# Designing a minibinder for the hemoglobin-like protein YjbI

The binder covers a mostly helical surface of YjbI from Hyphomicrobiales, where leucines and aromatic rings lie among charged side chains and short loops.

Target sequence: MNEVVQKGRSLYHELGGEEAIRRLVDIFYDIVEQDEDAAELHLLHRRGHGVAHSREEQFNYLCGFFGGPSYYVQKHGHSRLKEIHEHVAIGPELRDLWLKCMRQAVDKAELPERLQDLILRHFTFAAETTRNRE

Starting binder, 73 residues: PPPDEEYEEEFARLYEELEELMEEFRGDEELLELLYDVEFYVFQLKDTTGNMRIVVEFLRRALRAVYEIIRRR

Here is the predicted structure of the unmutated complex.
Amino acid sequence: MNEVVQKGRSLYHELGGEEAIRRLVDIFYDIVEQDEDAAELHLLHRRGHGVAHSREEQFNYLCGFFGGPSYYVQKHGHSRLKEIHEHVAIGPELRDLWLKCMRQAVDKAELPERLQDLILRHFTFAAETTRNRE
Amino acid sequence: PPPDEEYEEEFARLYEELEELMEEFRGDEELLELLYDVEFYVFQLKDTTGNMRIVVEFLRRALRAVYEIIRRR
Repeated sequence: MNEVVQKGRSLYHELGGEEAIRRLVDIFYDIVEQDEDAAELHLLHRRGHGVAHSREEQFNYLCGFFGGPSYYVQKHGHSRLKEIHEHVAIGPELRDLWLKCMRQAVDKAELPERLQDLILRHFTFAAETTRNRE
Repeated sequence: PPPDEEYEEEFARLYEELEELMEEFRGDEELLELLYDVEFYVFQLKDTTGNMRIVVEFLRRALRAVYEIIRRR
């Protein structure tokens, strides 16, 4: 299986591929688990399927999100953010907390510096898409 | 109505063209960021709509805009 042939020139590849996405996701969830300011987000994940499950699910999603392998779609049949999050109340405060944690993770993940602002713009759009409360 | 085979085939051609531009302009950070934005919004539209005509029309317009930017360089 040669994933490079399918999307070798996408943003996923330029970010560093699967290894970079895994590193980003792991750092993100370490922040969620350890930062007192992230307590609400941490509690939300503990009430669900747990943080370990969320690490794998977000890794699978973000690979496709950046133009890499569609692992989330392969497992779940779709990747529609609103549908994925319809059972979770997400207001502006939770959206902003997620973005704060992700901004910190991007800063620490050793991603190419020139791409960091771009992917944060993409994450900002995606996080607003999931917001379902005023 | 749902997307048909004609729009799926056209999407594949246009997406390949987008990827070819990413490779051709690997040394142009500003243009690459634009191309990555196009790729992102294509993903968002595919993810939120079941209508491939809308996705194809978006990608056609986006590529036309990219070519105009390239022409002006």

All structures and effects on binding are computed rather than measured. Each mutant is made from, and compared with, the best design so far, called the incumbent. Substitutions are always in the binder.

## E39→Q and F40→Q

On binder helix 2, E39 touches target S10 and hydrogen-bonds to target L11's backbone, while F40 meets target F65, H122 and F125. True or false: two glutamines would boost affinity.

Prediction: False; computed affinity goes down. No reliable pose emerges. Losing aromatic packing, the carboxylate or both could be responsible.

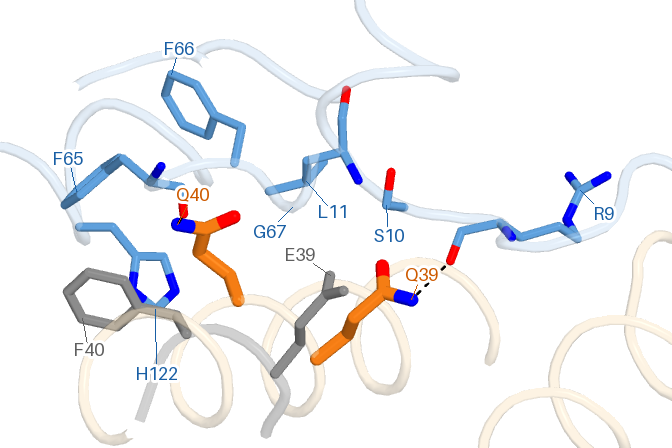
E39→Q and F40→Q, with old side chains gray, new ones orange, and target residues, including L11 and F65, blue. Here and below, any dashes link polar atoms that lie close in one sampled model; the text counts only contacts that most of the models share.

## Y36→M

Y36, on binder helix 2, rests against target L11, E14, L115 and L118. Is methionine a gain, a loss or neutral for binding?

Prediction: A large loss. The binder cannot be placed confidently; a flexible chain may replace a flat ring poorly.

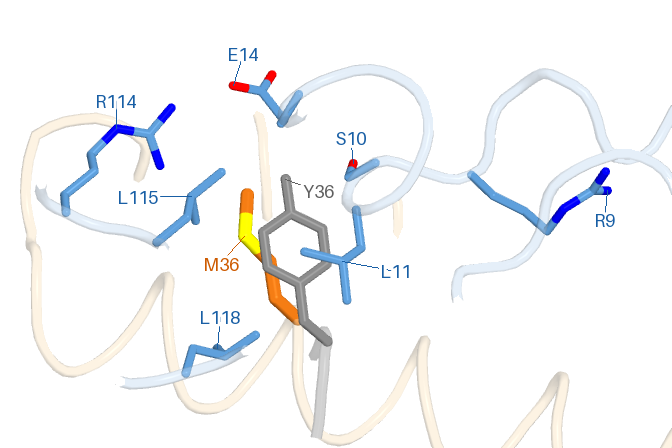
Y36→M beside target L11, E14, L115 and L118.

## Y36→L

With leucine replacing that tyrosine among the target's leucines, does the binder hold on more tightly?

Prediction: Seemingly not; its modelled grip loosens. The pose is again uncertain, suggesting that hydrophobicity alone is insufficient here.

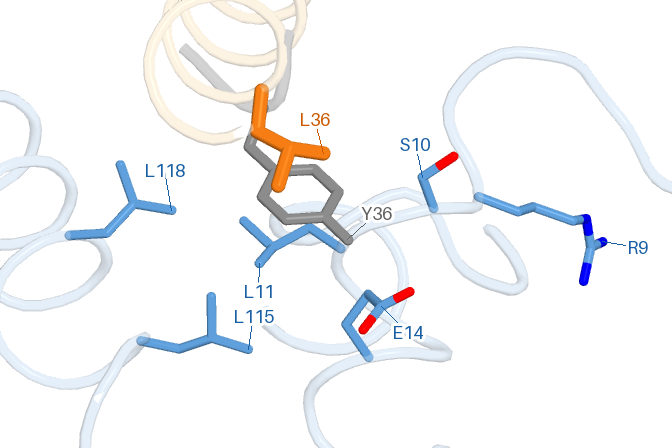
Y36→L beside target L11, L115 and L118.

## Y15→R and Y36→F

Y15, on binder helix 1, has no steady partner, while Y36 occupies the target's leucine patch. Which way does this pair shift affinity?

Prediction: Upward; affinity likely rises, and this mutant becomes the incumbent. F36 keeps tyrosine's contacts and adds target S10, while R15 only grazes target G67. A ring without the hydroxyl may suit the patch better, though neither substitution is tested alone.

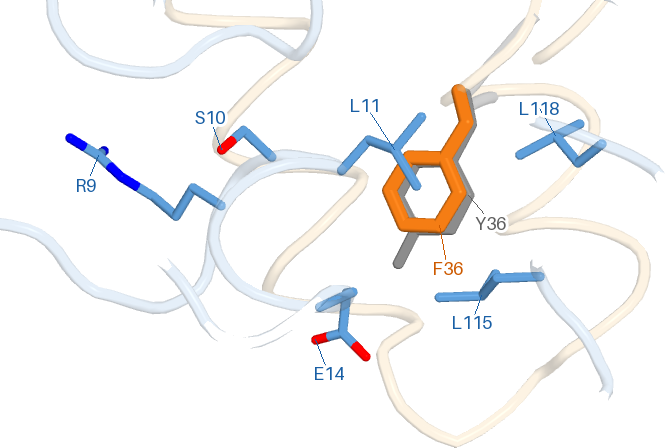
Y36→F beside target S10, L11, L115 and L118.

## M22→R

M22, on binder helix 1, lies against target R9 and S10. True or false: arginine would strengthen binding.

Prediction: False; expected affinity stays about level, and the incumbent remains. R22 touches target G8 and hydrogen-bonds to the target backbone at G8 and R9. However, binder F36 loses target L115, and binder E39 loses target S10 and L11, perhaps cancelling the benefit.

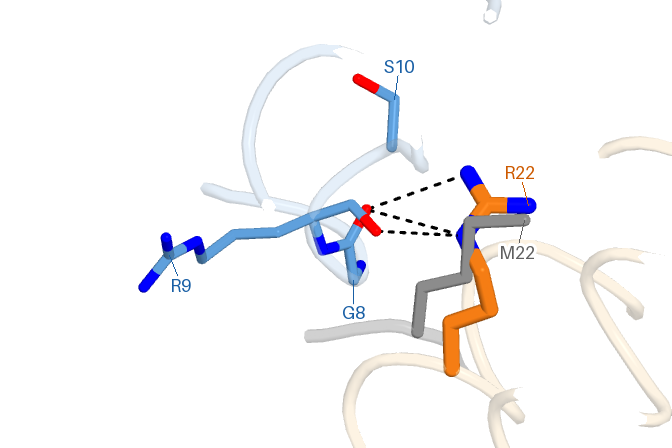
M22→R beside target G8, R9 and S10.

## D37→L and E39→K

D37, on binder helix 2, forms a salt bridge with target R121 and a hydrogen bond with target H122. E39 bonds to target L11's backbone. Is this mutant a gain, a loss or neutral?

Prediction: A large loss. No dependable pose is found. Neither new side chain can accept hydrogen bonds, which probably disrupts both attachments.

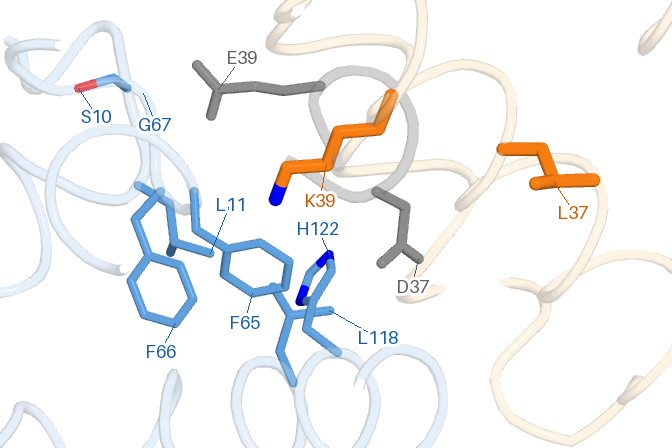
D37→L and E39→K near target S10, L11 and H122.

## R26→A and D37→E

R26, in a binder loop, forms a salt bridge with target E14, and D37 engages target R121 and H122. Does this mutant hold on more tightly?

Prediction: Seemingly not; its modelled grip loosens greatly. A26 merely brushes target R9, while E37 keeps both partners and adds target L118. The missing bridge is a plausible cause, although the longer acid could also fit awkwardly.

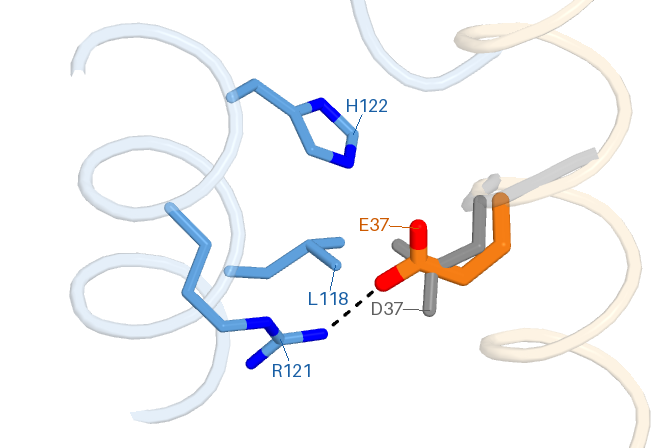
D37→E beside target L118, R121 and H122.

## E23→D

E23, on binder helix 1, touches target R9. Which way does a shorter acid shift affinity?

Prediction: Neither direction; affinity is likely unchanged, so the incumbent stays. D23 still reaches target R9, and binder E19 picks up target G8. Either acid appears adequate.

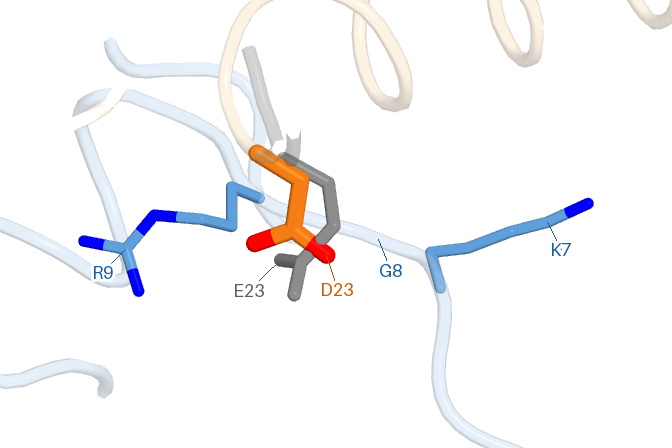
E23→D beside target K7, G8 and R9.

## E23→G and E39→P

E23 contacts target R9, and E39 engages target S10 and L11. True or false: glycine and proline would boost affinity.

Prediction: False; computed affinity falls sharply. The binder's placement is unresolved. Both residues tend to destabilize helices, and proline also removes the hydrogen-bonding carboxylate.

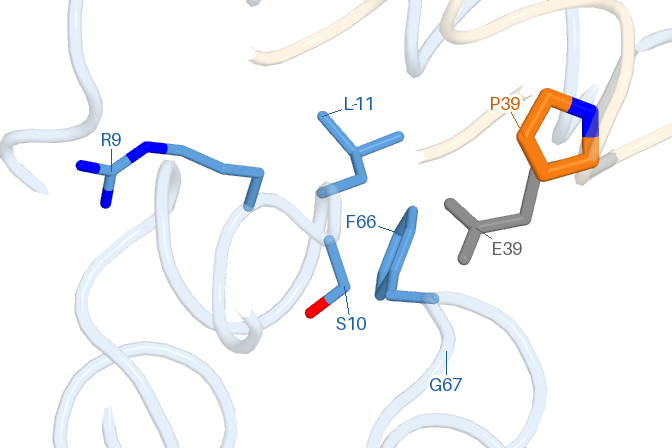
E39→P near target S10, L11 and G67.

## E33→F

In the incumbent, E33 on helix 2 only skims target R114 and L118. Is phenylalanine a gain, a loss or neutral?

Prediction: A gain, and F33 is carried forward. Its ring settles against target R114 and L115, probably extending the hydrophobic contact onto the leucine and the arginine's carbon chain.

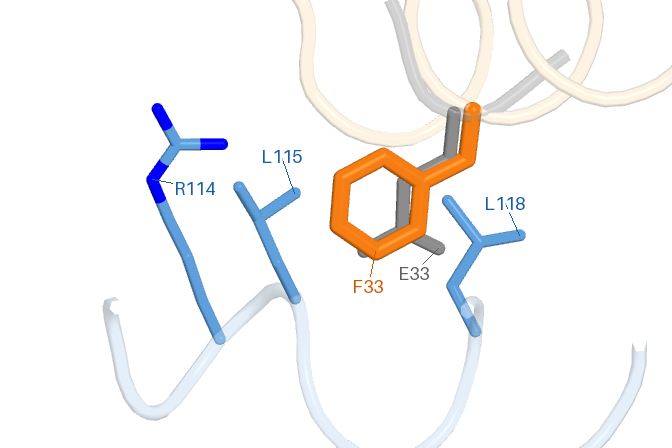
E33→F beside target R114, L115 and L118.

## E29→I and F36→L

E29, on binder helix 2, grazes target R114, while F36 covers the target's leucine patch. Does this mutant bind more tightly?

Prediction: Seemingly not; its expected hold is far weaker. No trustworthy pose emerges. Leucine's earlier result points to the missing ring, but removing an acid near target R114 may contribute.

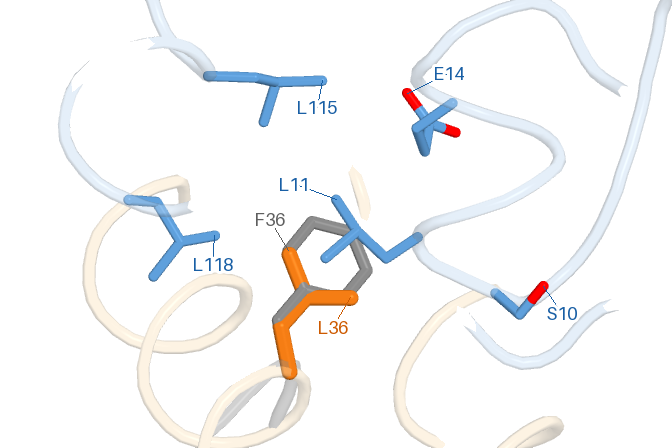
F36→L, laid onto the incumbent's pose, near target L11, L115 and L118.

## E39→F and F40→T

E39 now touches target G67 as well as S10 and L11. F40 sits against target F65, H122 and F125. In which direction does this pair move affinity?

Prediction: Downward; affinity likely drops steeply. With the pose uncertain, contacts cannot explain why, though the mutant gives up both a hydrogen-bond acceptor and a well-placed ring.

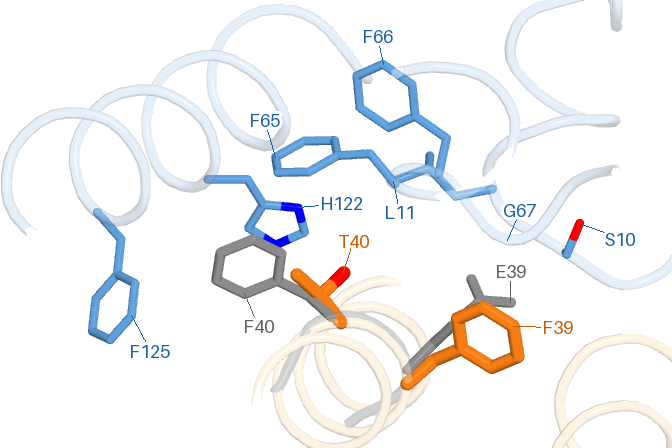
E39→F and F40→T, laid onto the incumbent's pose, near target L11, F65 and F125.

## F33→Q and F40→S

F33 leans on target R114 and L115, and F40 on the target's aromatic cluster. True or false: these polar replacements would improve binding.

Prediction: False; computed affinity goes far down. The binder finds no convincing position, plausibly because two hydrophobic contacts are removed together.

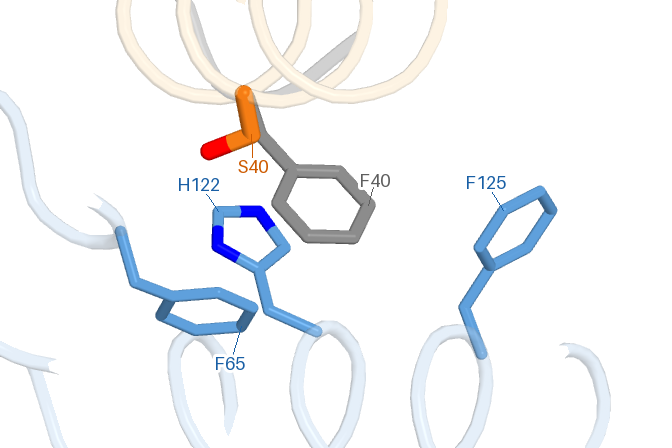
F40→S, laid onto the incumbent's pose, near target F65, H122 and F125.

## F36→L and Q44→M

F36 contacts target S10, L11, E14, L115 and L118. Further along binder helix 2, Q44 touches target F125. Is this mutant a gain, a loss or neutral?

Prediction: Neutral, so neither substitution is kept. L36 retains only target L11 and L118, while M44 adds target A126 and T129. Binder D47 trades packing against target S79 for backbone hydrogen bonds to target R80 and L81. Gains around M44 may offset the lost ring.

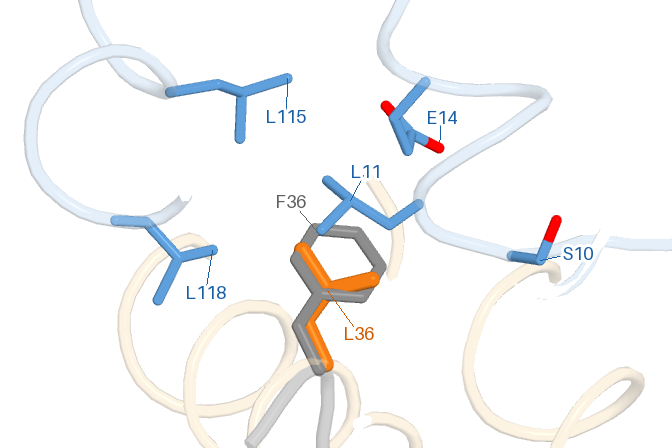
F36→L beside target L11, L115 and L118.

## D47→N

D47, on binder helix 2, lies against target loop residues S79 and R80, hydrogen-bonding to the serine. Does asparagine hold on more tightly?

Prediction: Seemingly yes, and N47 joins the incumbent. It keeps both neighbours and bonds to target S79's backbone. An amide can donate hydrogen bonds and is easier to bury than a charge, which may suit this loop.

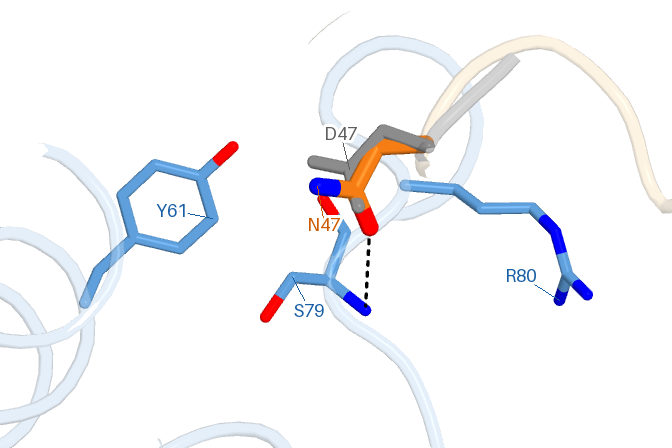
D47→N beside target Y61, S79 and R80.

## E29→D and Q44→M

E29 now forms a salt bridge with target R114, and Q44 touches only target F125. Which way does this pair shift affinity?

Prediction: Upward; affinity likely rises, and both substitutions are kept. D29 preserves the bridge, while M44 reaches target L81, F125, A126 and T129. Broader nonpolar packing is a likely reason, although the shorter acid may share the credit.

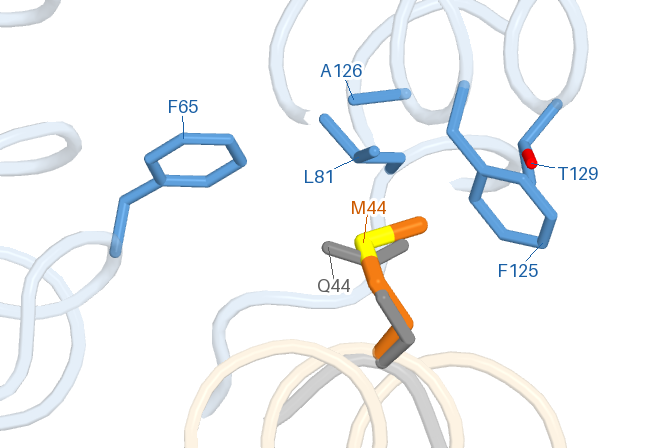
Q44→M beside target L81, F125, A126 and T129.

## F40→Y and F43→N

F40 meets target F65, H122 and F125. One helical turn along, F43 covers target Y61, G64 and F65. True or false: this pair would boost affinity.

Prediction: False; computed affinity drops sharply. Y40 keeps its packing and hydrogen-bonds to the target backbone at H122 and A126, but N43 only brushes target G64, F65 and G67. Binder N47 gains a hydrogen bond to target S79, while binder M22 loses target S10. Losing F43's ring probably outweighs the new bonds, though tyrosine's own effect is unknown.

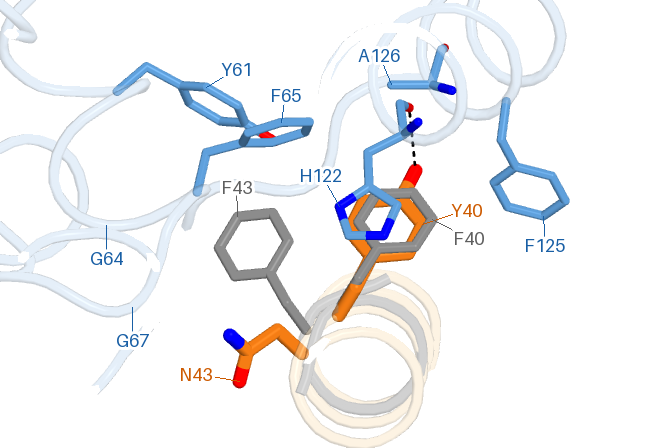
F40→Y and F43→N near target Y61, F65, H122 and F125.

## What this target wants

The best design combines Y15→R, E29→D, E33→F, Y36→F, Q44→M and D47→N, and is predicted to bind far better than the start.

Final sequence: PPPDEEYEEEFARLREELEELMEEFRGDDELLFLLFDVEFYVFMLKNTTGNMRIVVEFLRRALRAVYEIIRRR

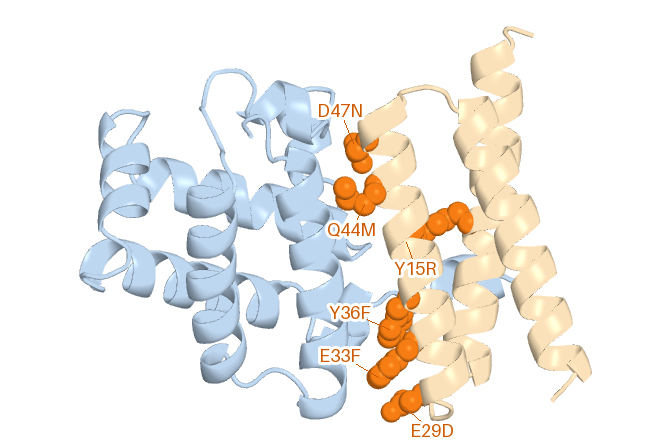
The final complex, with the target pale blue, the binder pale orange and substituted side chains as orange spheres.

The predictions favor a hydrophobic face on binder helix 2: phenylalanines at 33 and 36 for the target's leucine patch, phenylalanines at 40 and 43 for its aromatic cluster, and probably methionine at 44. Around that face, they favor binder acids at 29 and 37 opposite target arginines, binder R26 opposite target E14, binder E39 for target L11's backbone, and an amide at 47 beside target S79.

They disfavor aliphatic replacements at binder position 36 and, judging from paired substitutions, replacing interface rings with small polar groups, removing polar anchors or introducing helix breakers. Extra hydrogen bonds bring no predicted gain in the mutants that sacrifice existing packing.